# Designing a minibinder against a helical site on TonB

The site on the bacterial periplasmic protein TonB poses a problem of mixed chemistry. Its helices expose leucine, isoleucine, valine and methionine side chains among glutamines and charged residues. A binder must cover the nonpolar surface while leaving nearby polar groups either in water or paired with a suitable partner.

Target sequence: MRDLQERQSLMLAQVKNLLASMPPPEPRQTNPTPEQVEREEKRRQLIKLLAEIERRINQENAKPKKRYISPATREAVYAVYYDKLRRAIENRGTENFPSQGGQKLYGELTMIVNINHDGQVLSTEIVQSSGNPALDRRARAIARNAGPYGKFSKAMRQQADQIAVVSRFKFTRDDTLETKLSNK

Starting minibinder, 68 residues: SIEELLDAAEAFIAIIQERRSARALRRAYRELERATEDSDDEQAIIYLRLARQLLEMYENGFIGEGAQ

Structure prediction before any mutation:
Amino acid sequence: MRDLQERQSLMLAQVKNLLASMPPPEPRQTNPTPEQVEREEKRRQLIKLLAEIERRINQENAKPKKRYISPATREAVYAVYYDKLRRAIENRGTENFPSQGGQKLYGELTMIVNINHDGQVLSTEIVQSSGNPALDRRARAIARNAGPYGKFSKAMRQQADQIAVVSRFKFTRDDTLETKLSNK
Amino acid sequence: SIEELLDAAEAFIAIIQERRSARALRRAYRELERATEDSDDEQAIIYLRLARQLLEMYENGFIGEGAQ
């Protein structure tokens, strides 16, 4: 089965063939008929539309590919990278367990960690707060400071330039950080 | 959906390539228009504009069977 990009390219090639089948414009005709004027107008309009469509396709292909890592992600190569990331975050958060004013902070939150193909953290975003802004801030710092997470494997790099990992962070009463992939 | 849009666009182009009637092409244009009816997607809009242009050219004999 062809992918959507291949189908679009094939369709555009067919339209270009239709355009090429038209007689070429006559550069020196001084008294064109109304039909000839309309034909050249329509040719020009079609060329502009094709150029616009091609620009949009090229613009889309130039964007970094981004994949969301979720429980629905079934590819083994993402699972290996996620396990490495999970261990790094959990170790960092356990060794640097959040506190404020001498009191340890406990709770749950859900966060997106955006990671570049070189393993650097591009950004973090809280999607479900713990209800405690101090804990939320410390969780974001833990995720950033546990990086860099290592380069994407060759297999991952073929599918994505960046990943967005949606994870639930749980700061447990055992003074450990636990993380899981989340649908939120 | 983009897949429905492409299905309709491919059927539309096939009518031109098979040199079928302008009436058949106009019917296919209406199906493509229906496929884009609920879309605010800029890409769907530009494909509809492309199809309209091709329909007008086909009806005037500038492409397809009537091309000189």
């Amino acid at each position: 089965m062809r992918d959507l990009q291949e189908r679009q390219s094939l369709m555009l090639a067919q339209v270009k063939n239709l355009l090429a089948s038209m007689p070429p414009p006559e550069p020196r005709q001084t008294n064109p008929t109304p039909e000839q004027v309309e034909r050249e107008e329509k040719r020009r309009q079609l060329i502009k539309l094709l150029a616009e469509i091609e620009r949009r396709i090229n613009q889309e292909n130039a964007k970094p590919k981004k994949r969301y890592i979720s429980p629905a992600t079934r590819e083994a190569v993402y699972a290996v990278y996620y396990d490495k990331l999970r261990r790094a975050i959990e170790n960092r958060g356990t060794e640097n367990f959040p506190s404020q004013g001498g009191q340890k902070l406990y709770g749950e939150l859900t966060m997106i960690v955006n990671i570049n193909h070189d393993g650097q953290v591009l950004s973090t975003e809280i999607v479900q707060s713990s209800g405690n802004p101090a804990l939320d801030r410390r969780a974001r710092a833990i995720a950033r400071n546990a990086g860099p997470y290592g380069k994407f494997s060759k297999a991952m790099r073929q599918q994505a330039d960046q990943i967005a990992v949606v994870s639930r962070f749980k700061f447990t009463r055992d003074d450990t950080l636990e993380t899981k992939l989340s649908n939120k | 959906s983009i897949e429905e849009l492409l299905d309709a666009a491919e059927a539309f182009i096939a009518i031109i390539q098979e040199r079928r009637s302008a009436r058949a092409l106009r019917r296919a244009y209406r199906e493509l228009e229906r496929a884009t009816e609920d879309s605010d997607d800029e890409q769907a809009i530009i494909y509809l504009r492309l199809a309209r242009q091709l329909l007008e050219m086909y009806e005037n004999g500038f492409i397809g069977e009537g091309a000189q």

All structures and binding outcomes here come from a computational model, not from measurement.

At the start, binder helix 1 lies along the target from Leu4 to Leu18. Binder helix 3 reaches both that stretch and a second target helix, from Glu38 to Arg56, and the loops flanking helix 3 add contacts at either end. Each design is made from the running best and compared with it.

## Design 1: E10R, I13Y and M57V

With E10R, I13Y and M57V, the design underperforms the start in silico by a wide margin. Originally, binder Glu10 forms a salt bridge with target Arg7, binder Ile13 rests on target Met11 and Gln14, and binder Met57 touches target Met22, Lys42 and Leu46.

The mutant cannot be placed confidently, so its contacts are unknown. Arginine facing arginine could repel, tyrosine could crowd its neighbours, and valine lacks methionine's reach, but these effects cannot be separated. The start remains the running best.

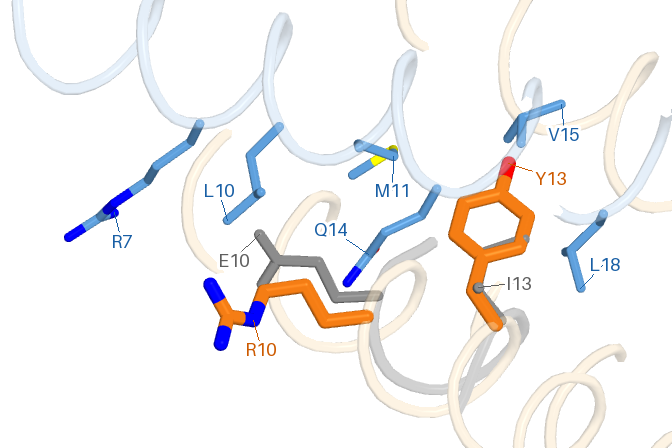
E10R and I13Y near target Arg7, Met11 and Gln14, with old side chains in gray, new ones in orange and target residues in blue. In every panel, a dashed line is a polar contact in that particular model; the text goes by what most predictions agree on, which may be fewer bonds.

## Design 2: I2R, I46L and L50I

The modelled interface improves with I2R, I46L and L50I. Binder Arg2 keeps the contact that isoleucine makes with target Leu4 and adds a salt bridge to target Glu60. Arginine can do both because its charged tip sits on a hydrocarbon stem.

In helix 3, binder Leu46 inherits the contacts with target Glu52, Ile53 and Arg56, while binder Ile50 keeps target Ile53 and trades Val15 for Leu49. Among other adjustments, binder Gln43 gains a hydrogen bond to target Glu60. The new polar pairings plausibly help, although no mutation is isolated. All three are carried forward.

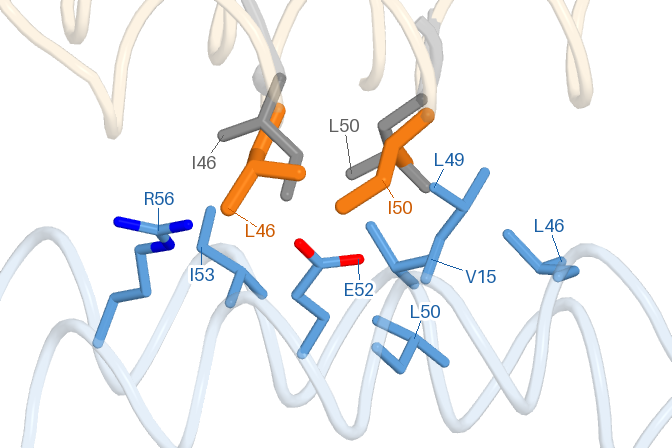
I46L and L50I beside target Val15, Leu49, Glu52, Ile53 and Arg56.

## Design 3: Y47W

Y47W is strongly disfavored by the calculation and is not kept. Binder Tyr47, in helix 3, hydrogen-bonds to target Gln8 and lies against target Met11 and Ile53, so it spans both target helices. With tryptophan, no reliable binding arrangement emerges. The indole is larger than tyrosine's ring and lacks its hydroxyl, which suggests a poor fit, a lost hydrogen bond, or both.

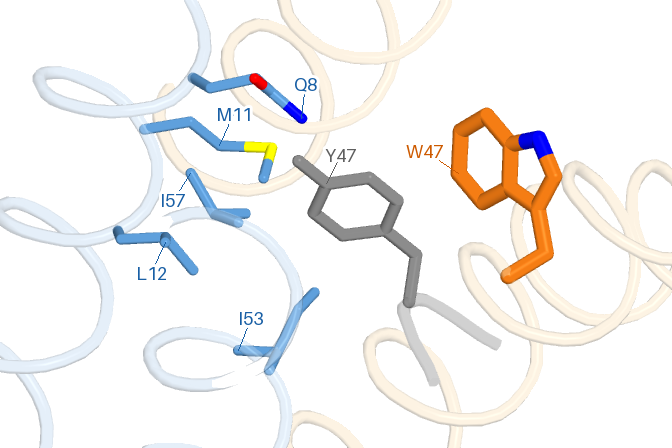
Y47W overlaid on the earlier pose, among target Gln8, Met11 and Ile53.

## Design 4: E10D and E42R

Together, E10D and E42R are predicted to weaken binding greatly. In the running best, binder Glu10 pairs with target Arg7, and binder Glu42, in the loop before helix 3, pairs with target Arg56. The mutant's placement is uncertain. Aspartate may be too short for the first salt bridge, and arginine may turn the second into a repulsion. Both mutations are dropped.

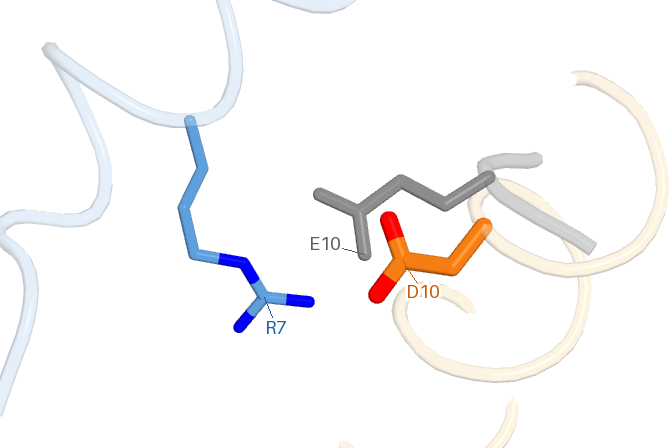
E10D overlaid on the earlier pose, next to target Arg7.

## Design 5: L6K, I13V and E42M

The modelled interface deteriorates sharply with L6K, I13V and E42M, and none is retained. Beforehand, binder Leu6 nestles among target Leu4, Arg7, Gln8 and Met11, binder Ile13 meets target Gln14 and Val15, and binder Glu42 pairs with target Arg56.

Without a dependable model of the new complex, we can only infer causes. Lysine would put positive charge near target Arg7, valine offers less packing surface, and methionine cannot form a salt bridge.

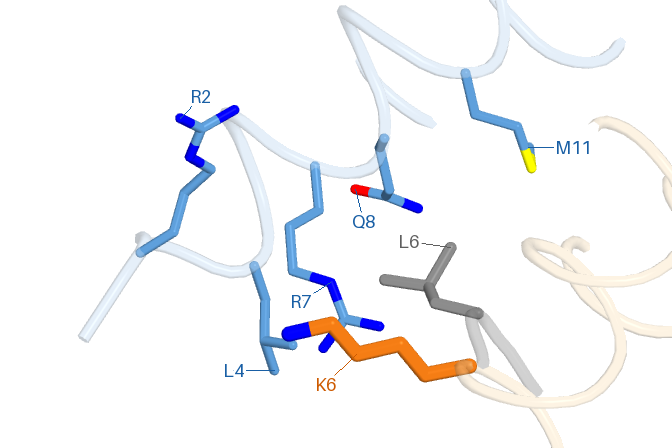
L6K overlaid on the earlier pose, with target Leu4, Arg7, Gln8 and Met11.

## Design 6: F62W

The F62W design outperforms the running best in silico and replaces it. Binder Phe62, in the loop after helix 3, lies against target Glu35, Glu38, Arg39 and Lys42, whose long side chains offer carbon surface despite their charges. Tryptophan keeps those contacts and adds a hydrogen bond to target Glu35.

Its broader ring and NH donor probably account for the gain, which comes even though binder Asn60 loses its hydrogen bond to target Glu38.

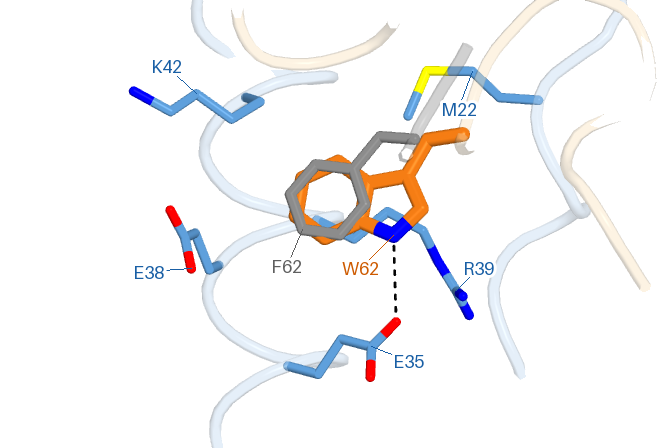
F62W beside target Glu35, Glu38, Arg39 and Lys42.

## Design 7: Q53D, M57F and W62F

Combining Q53D, M57F and W62F gives a design that underperforms heavily in silico and is set aside. In the running best, binder Gln53 hydrogen-bonds to target Gln45, and binder Met57 fits among target Met22, Lys42 and Leu46.

No trustworthy pose results. Reverting to binder Phe62 removes the donor for target Glu35, aspartate may not reach target Gln45, and a rigid ring may not fit where flexible methionine does.

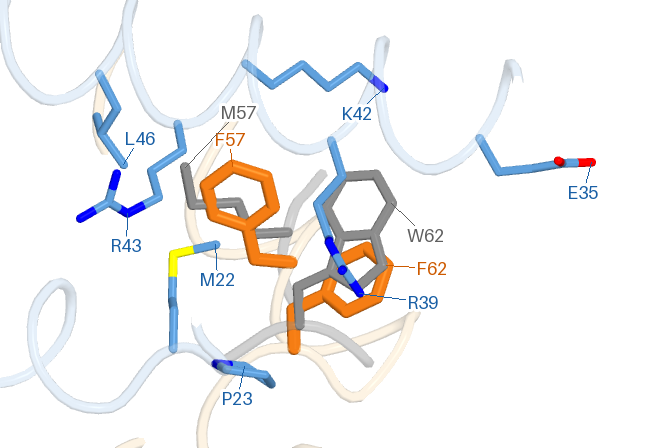
M57F and W62F with target Met22, Glu35, Arg39, Lys42 and Leu46.

## Design 8: L54V

L54V is predicted to weaken binding. Binder Leu54, in helix 3, touches target Val15 and Leu18, whereas valine loses both and meets target Leu46 instead. The shorter side chain probably covers this nonpolar patch less well, and valine is also a poorer helix former. Leucine stays.

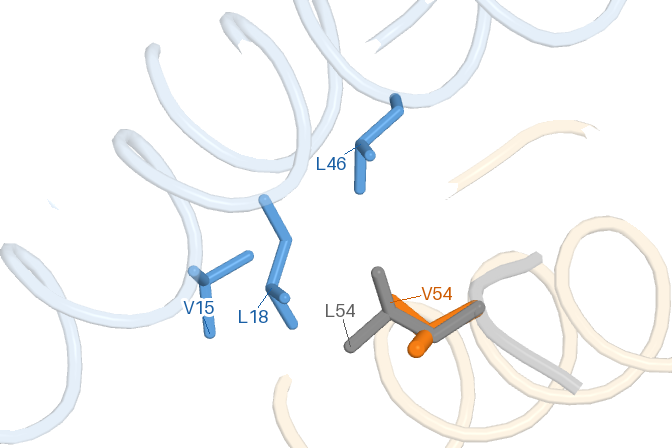
L54V among target Val15, Leu18 and Leu46.

## Design 9: Q43V

With Q43V, predicted binding is essentially unchanged. Binder Gln43, early in helix 3, hydrogen-bonds to target Gln8 and Glu60. Valine gives up those bonds and leans on target Ile53. New nonpolar contact may offset the loss, since a hydrogen bond's net value is limited by competition with water. The running best keeps glutamine.

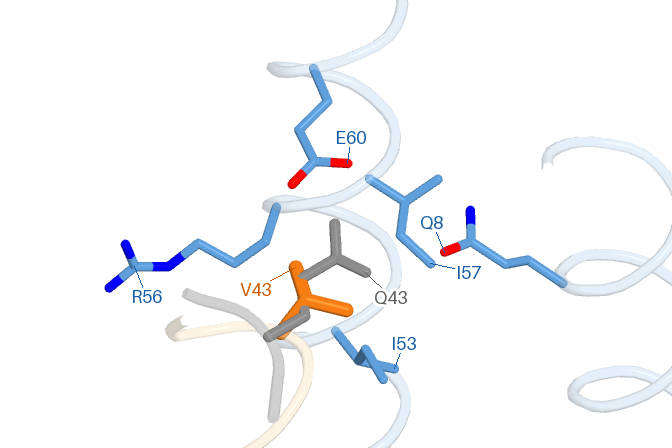
Q43V near target Gln8, Ile53 and Glu60.

## Design 10: E42D and Q53L

The calculation favors E42D with Q53L, and both enter the running best. Binder Asp42 preserves the backbone hydrogen bond that glutamate makes to target Arg56 at this stage. Binder Leu53 gives up glutamine's hydrogen bond to target Gln45 but packs more broadly, against target Lys42, Gln45 and Leu46.

That wider coverage is a plausible source of the gain, although the pairing leaves each mutation's share unknown.

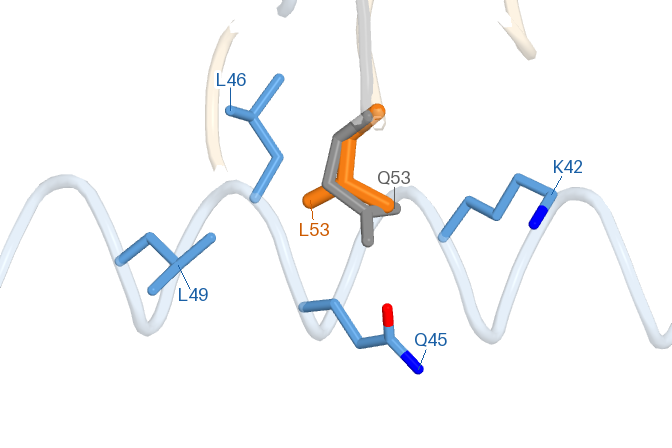
Q53L beside target Lys42, Gln45, Leu46 and Leu49.

## Design 11: L46F, Y47W and I63Q

With L46F, Y47W and I63Q, the modelled interface deteriorates severely. Before mutation, binder Leu46 contacts target Glu52, Ile53 and Arg56, and binder Tyr47 hydrogen-bonds to target Gln8. Binder Ile63, in the terminal loop, only grazes target Leu18, Ser21 and Met22.

The mutant adopts a different pose in which none of the new residues holds a consistent target contact. Adjacent enlarged side chains may be too bulky for the original fit. The mutations are discarded.

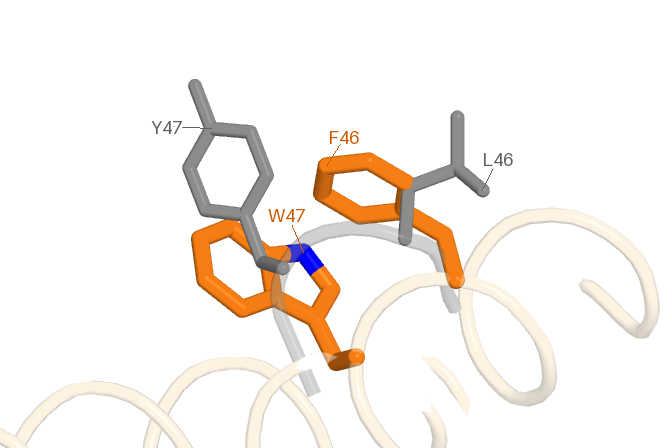
L46F and Y47W with the old binder overlaid on the new pose and no target residues drawn.

## Design 12: Y47W

Applied alone to the current running best, Y47W is again predicted to weaken binding greatly. Binder Tyr47 still bonds to target Gln8 and touches target Met11 and Ile53, while the tryptophan variant cannot be positioned with confidence. The mutations accepted since design 3 evidently do not compensate, so tyrosine stays.

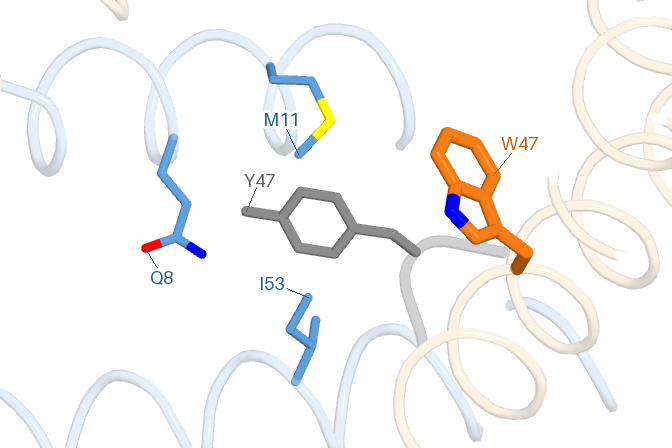
Y47W overlaid on the earlier pose, beside target Gln8, Met11 and Ile53.

## Design 13: E3D, I16F and L54I

The set E3D, I16F and L54I is strongly disfavored by the calculation and is not adopted. In helix 1, binder Asp3 exchanges glutamate's contact with target Leu4 for a salt bridge to target Arg7, and binder Phe16 stays on target Leu18. Binder Ile54 still touches target Val15 and Leu18.

These contacts do not explain so large a drop. Keeping the same neighbours need not mean fitting them equally well.

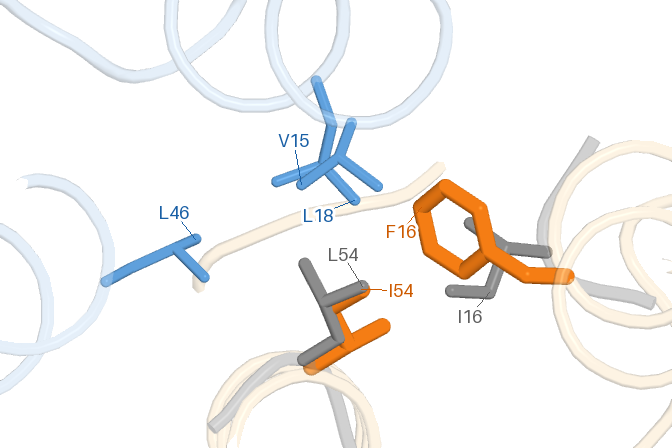
I16F and L54I with target Val15, Leu18 and Leu46.

## Design 14: Y47W and N60K

The design carrying Y47W and N60K underperforms greatly in silico, leaving the running best in place. Binder Asn60, at the end of helix 3, has no stable target partner, whereas binder Tyr47 engages target Gln8, Met11 and Ile53. The new complex is too uncertain to interpret, but tryptophan is the likely cause, given its effect alone.

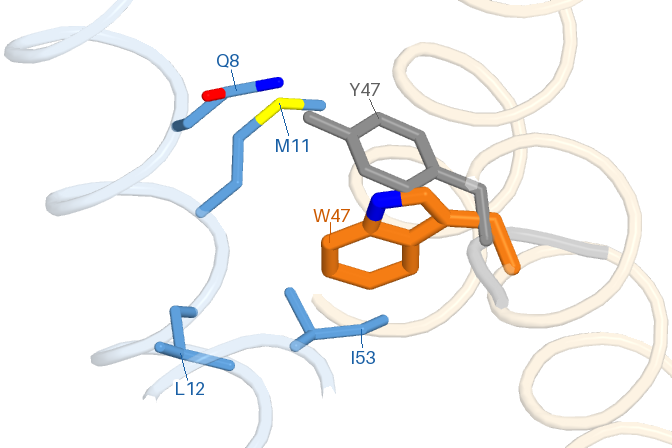
Y47W near target Gln8, Met11, Leu12 and Ile53.

## Design 15: Q43N and W62M

Q43N and W62M are together disfavored by the calculation. Binder Asn43 loses glutamine's hydrogen bonds to target Gln8 and Glu60 and rests against target Arg56. Binder Met62 keeps target Glu38, Arg39 and Lys42 but loses both the packing and the hydrogen bond with target Glu35.

Because Q43V sheds the same glutamine bonds at no evident cost, suspicion falls on W62M, though asparagine need not behave like valine. Neither mutation is kept.

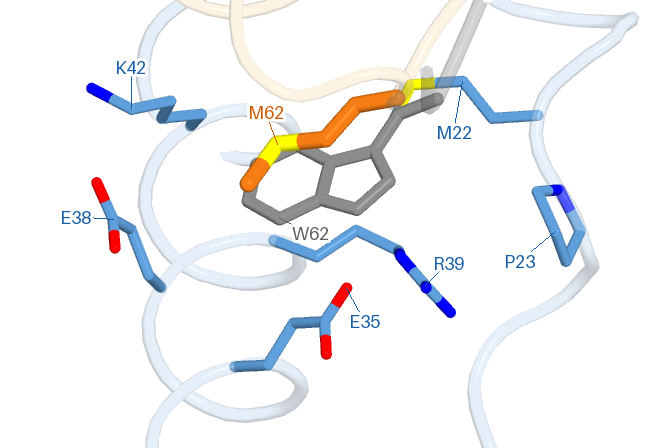
W62M beside target Glu35, Glu38, Arg39 and Lys42.

## Design 16: N60K

On its own, N60K performs about as well as the running best in silico and is not carried forward. Binder Lys60 forms a salt bridge with target Glu38 where asparagine has no lasting contact. The costs of shedding water and ordering a flexible side chain may cancel the attraction. This result also supports attributing the drop in design 14 to Y47W.

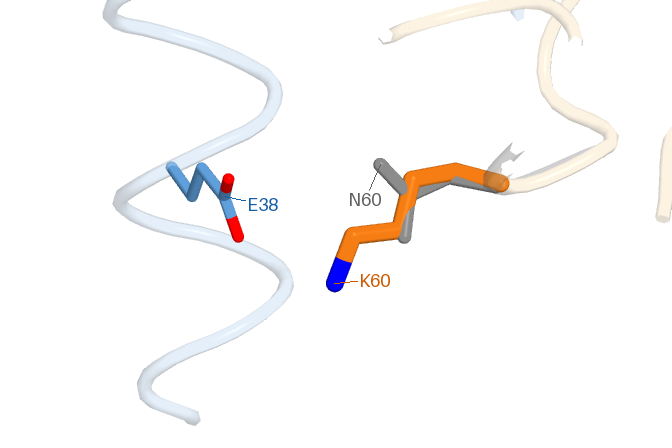
N60K next to target Glu38.

## Design 17: L6N and D42K

Binding is predicted to weaken with L6N and D42K, so both are dropped. Binder Leu6 sits against target Leu4, Arg7 and Gln8, which asparagine only brushes. Binder Lys42 loses aspartate's backbone hydrogen bond to target Arg56 and brings a positive charge close to that arginine. Reduced packing and charge repulsion may both contribute.

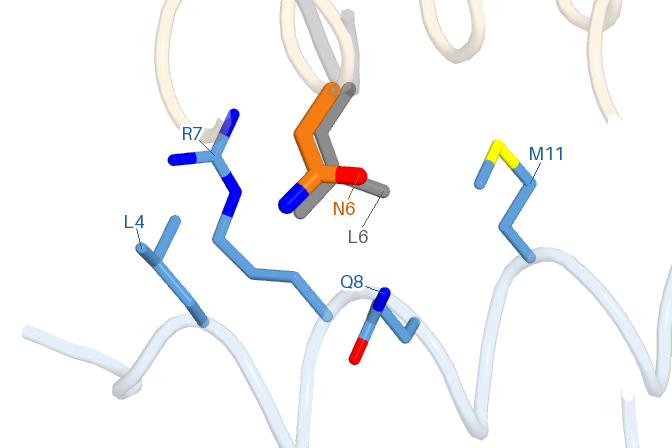
L6N among target Leu4, Arg7, Gln8 and Met11.

## The resulting binder

The overall best is design 10, which carries I2R, E42D, I46L, L50I, Q53L and F62W. It far outperforms the start in silico, and its interface is predicted with confidence.

Final sequence: SREELLDAAEAFIAIIQERRSARALRRAYRELERATEDSDDDQAILYLRIARLLLEMYENGWIGEGAQ

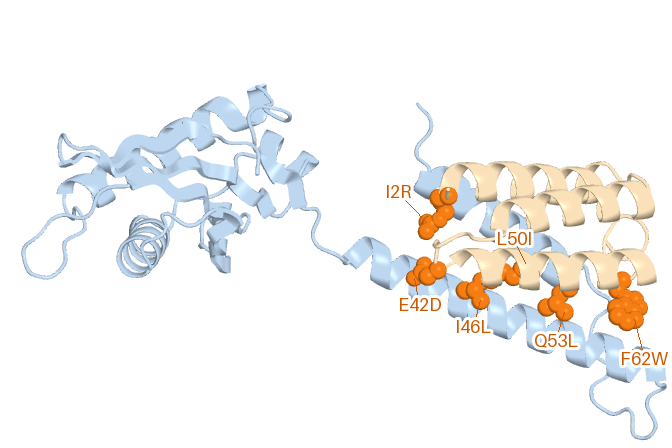
The whole complex, with the target in pale blue, the binder in pale orange and side chains that differ from the start as orange spheres.

## What this target wants from a binder

The predictions favor a largely aliphatic core. In helix 1, binder Leu6, Ile13 and Ile16 cover target Leu4, Met11 and Leu18. In helix 3, binder Leu46, Ile50, Leu53, Leu54 and Met57 cover a surface that includes target Val15, Met22, Leu46, Leu49 and Ile53.

Single mutations give the clearest guidance. The calculation prefers tyrosine to tryptophan at binder position 47, where it bonds to target Gln8, and tryptophan to phenylalanine at 62, where it bonds to target Glu35. At binder position 54, it prefers leucine to the shorter valine.

Around this core, the favored design complements the target's charges: binder Arg2 meets target Glu60, binder Asp7 and Glu10 meet target Arg7, binder Glu56 meets target Lys42, and binder Asp42 lies by target Arg56. Binder positions 43 and 60 tolerate valine and lysine, respectively, without predicted gain.

The predictions argue against enlarging binder Tyr47 or shortening binder Leu54. Less directly, because the evidence comes from combined mutations, they also discourage trimming the nonpolar contacts of helix 1 and placing positive charge at binder positions 6, 10 or 42, which face target arginines.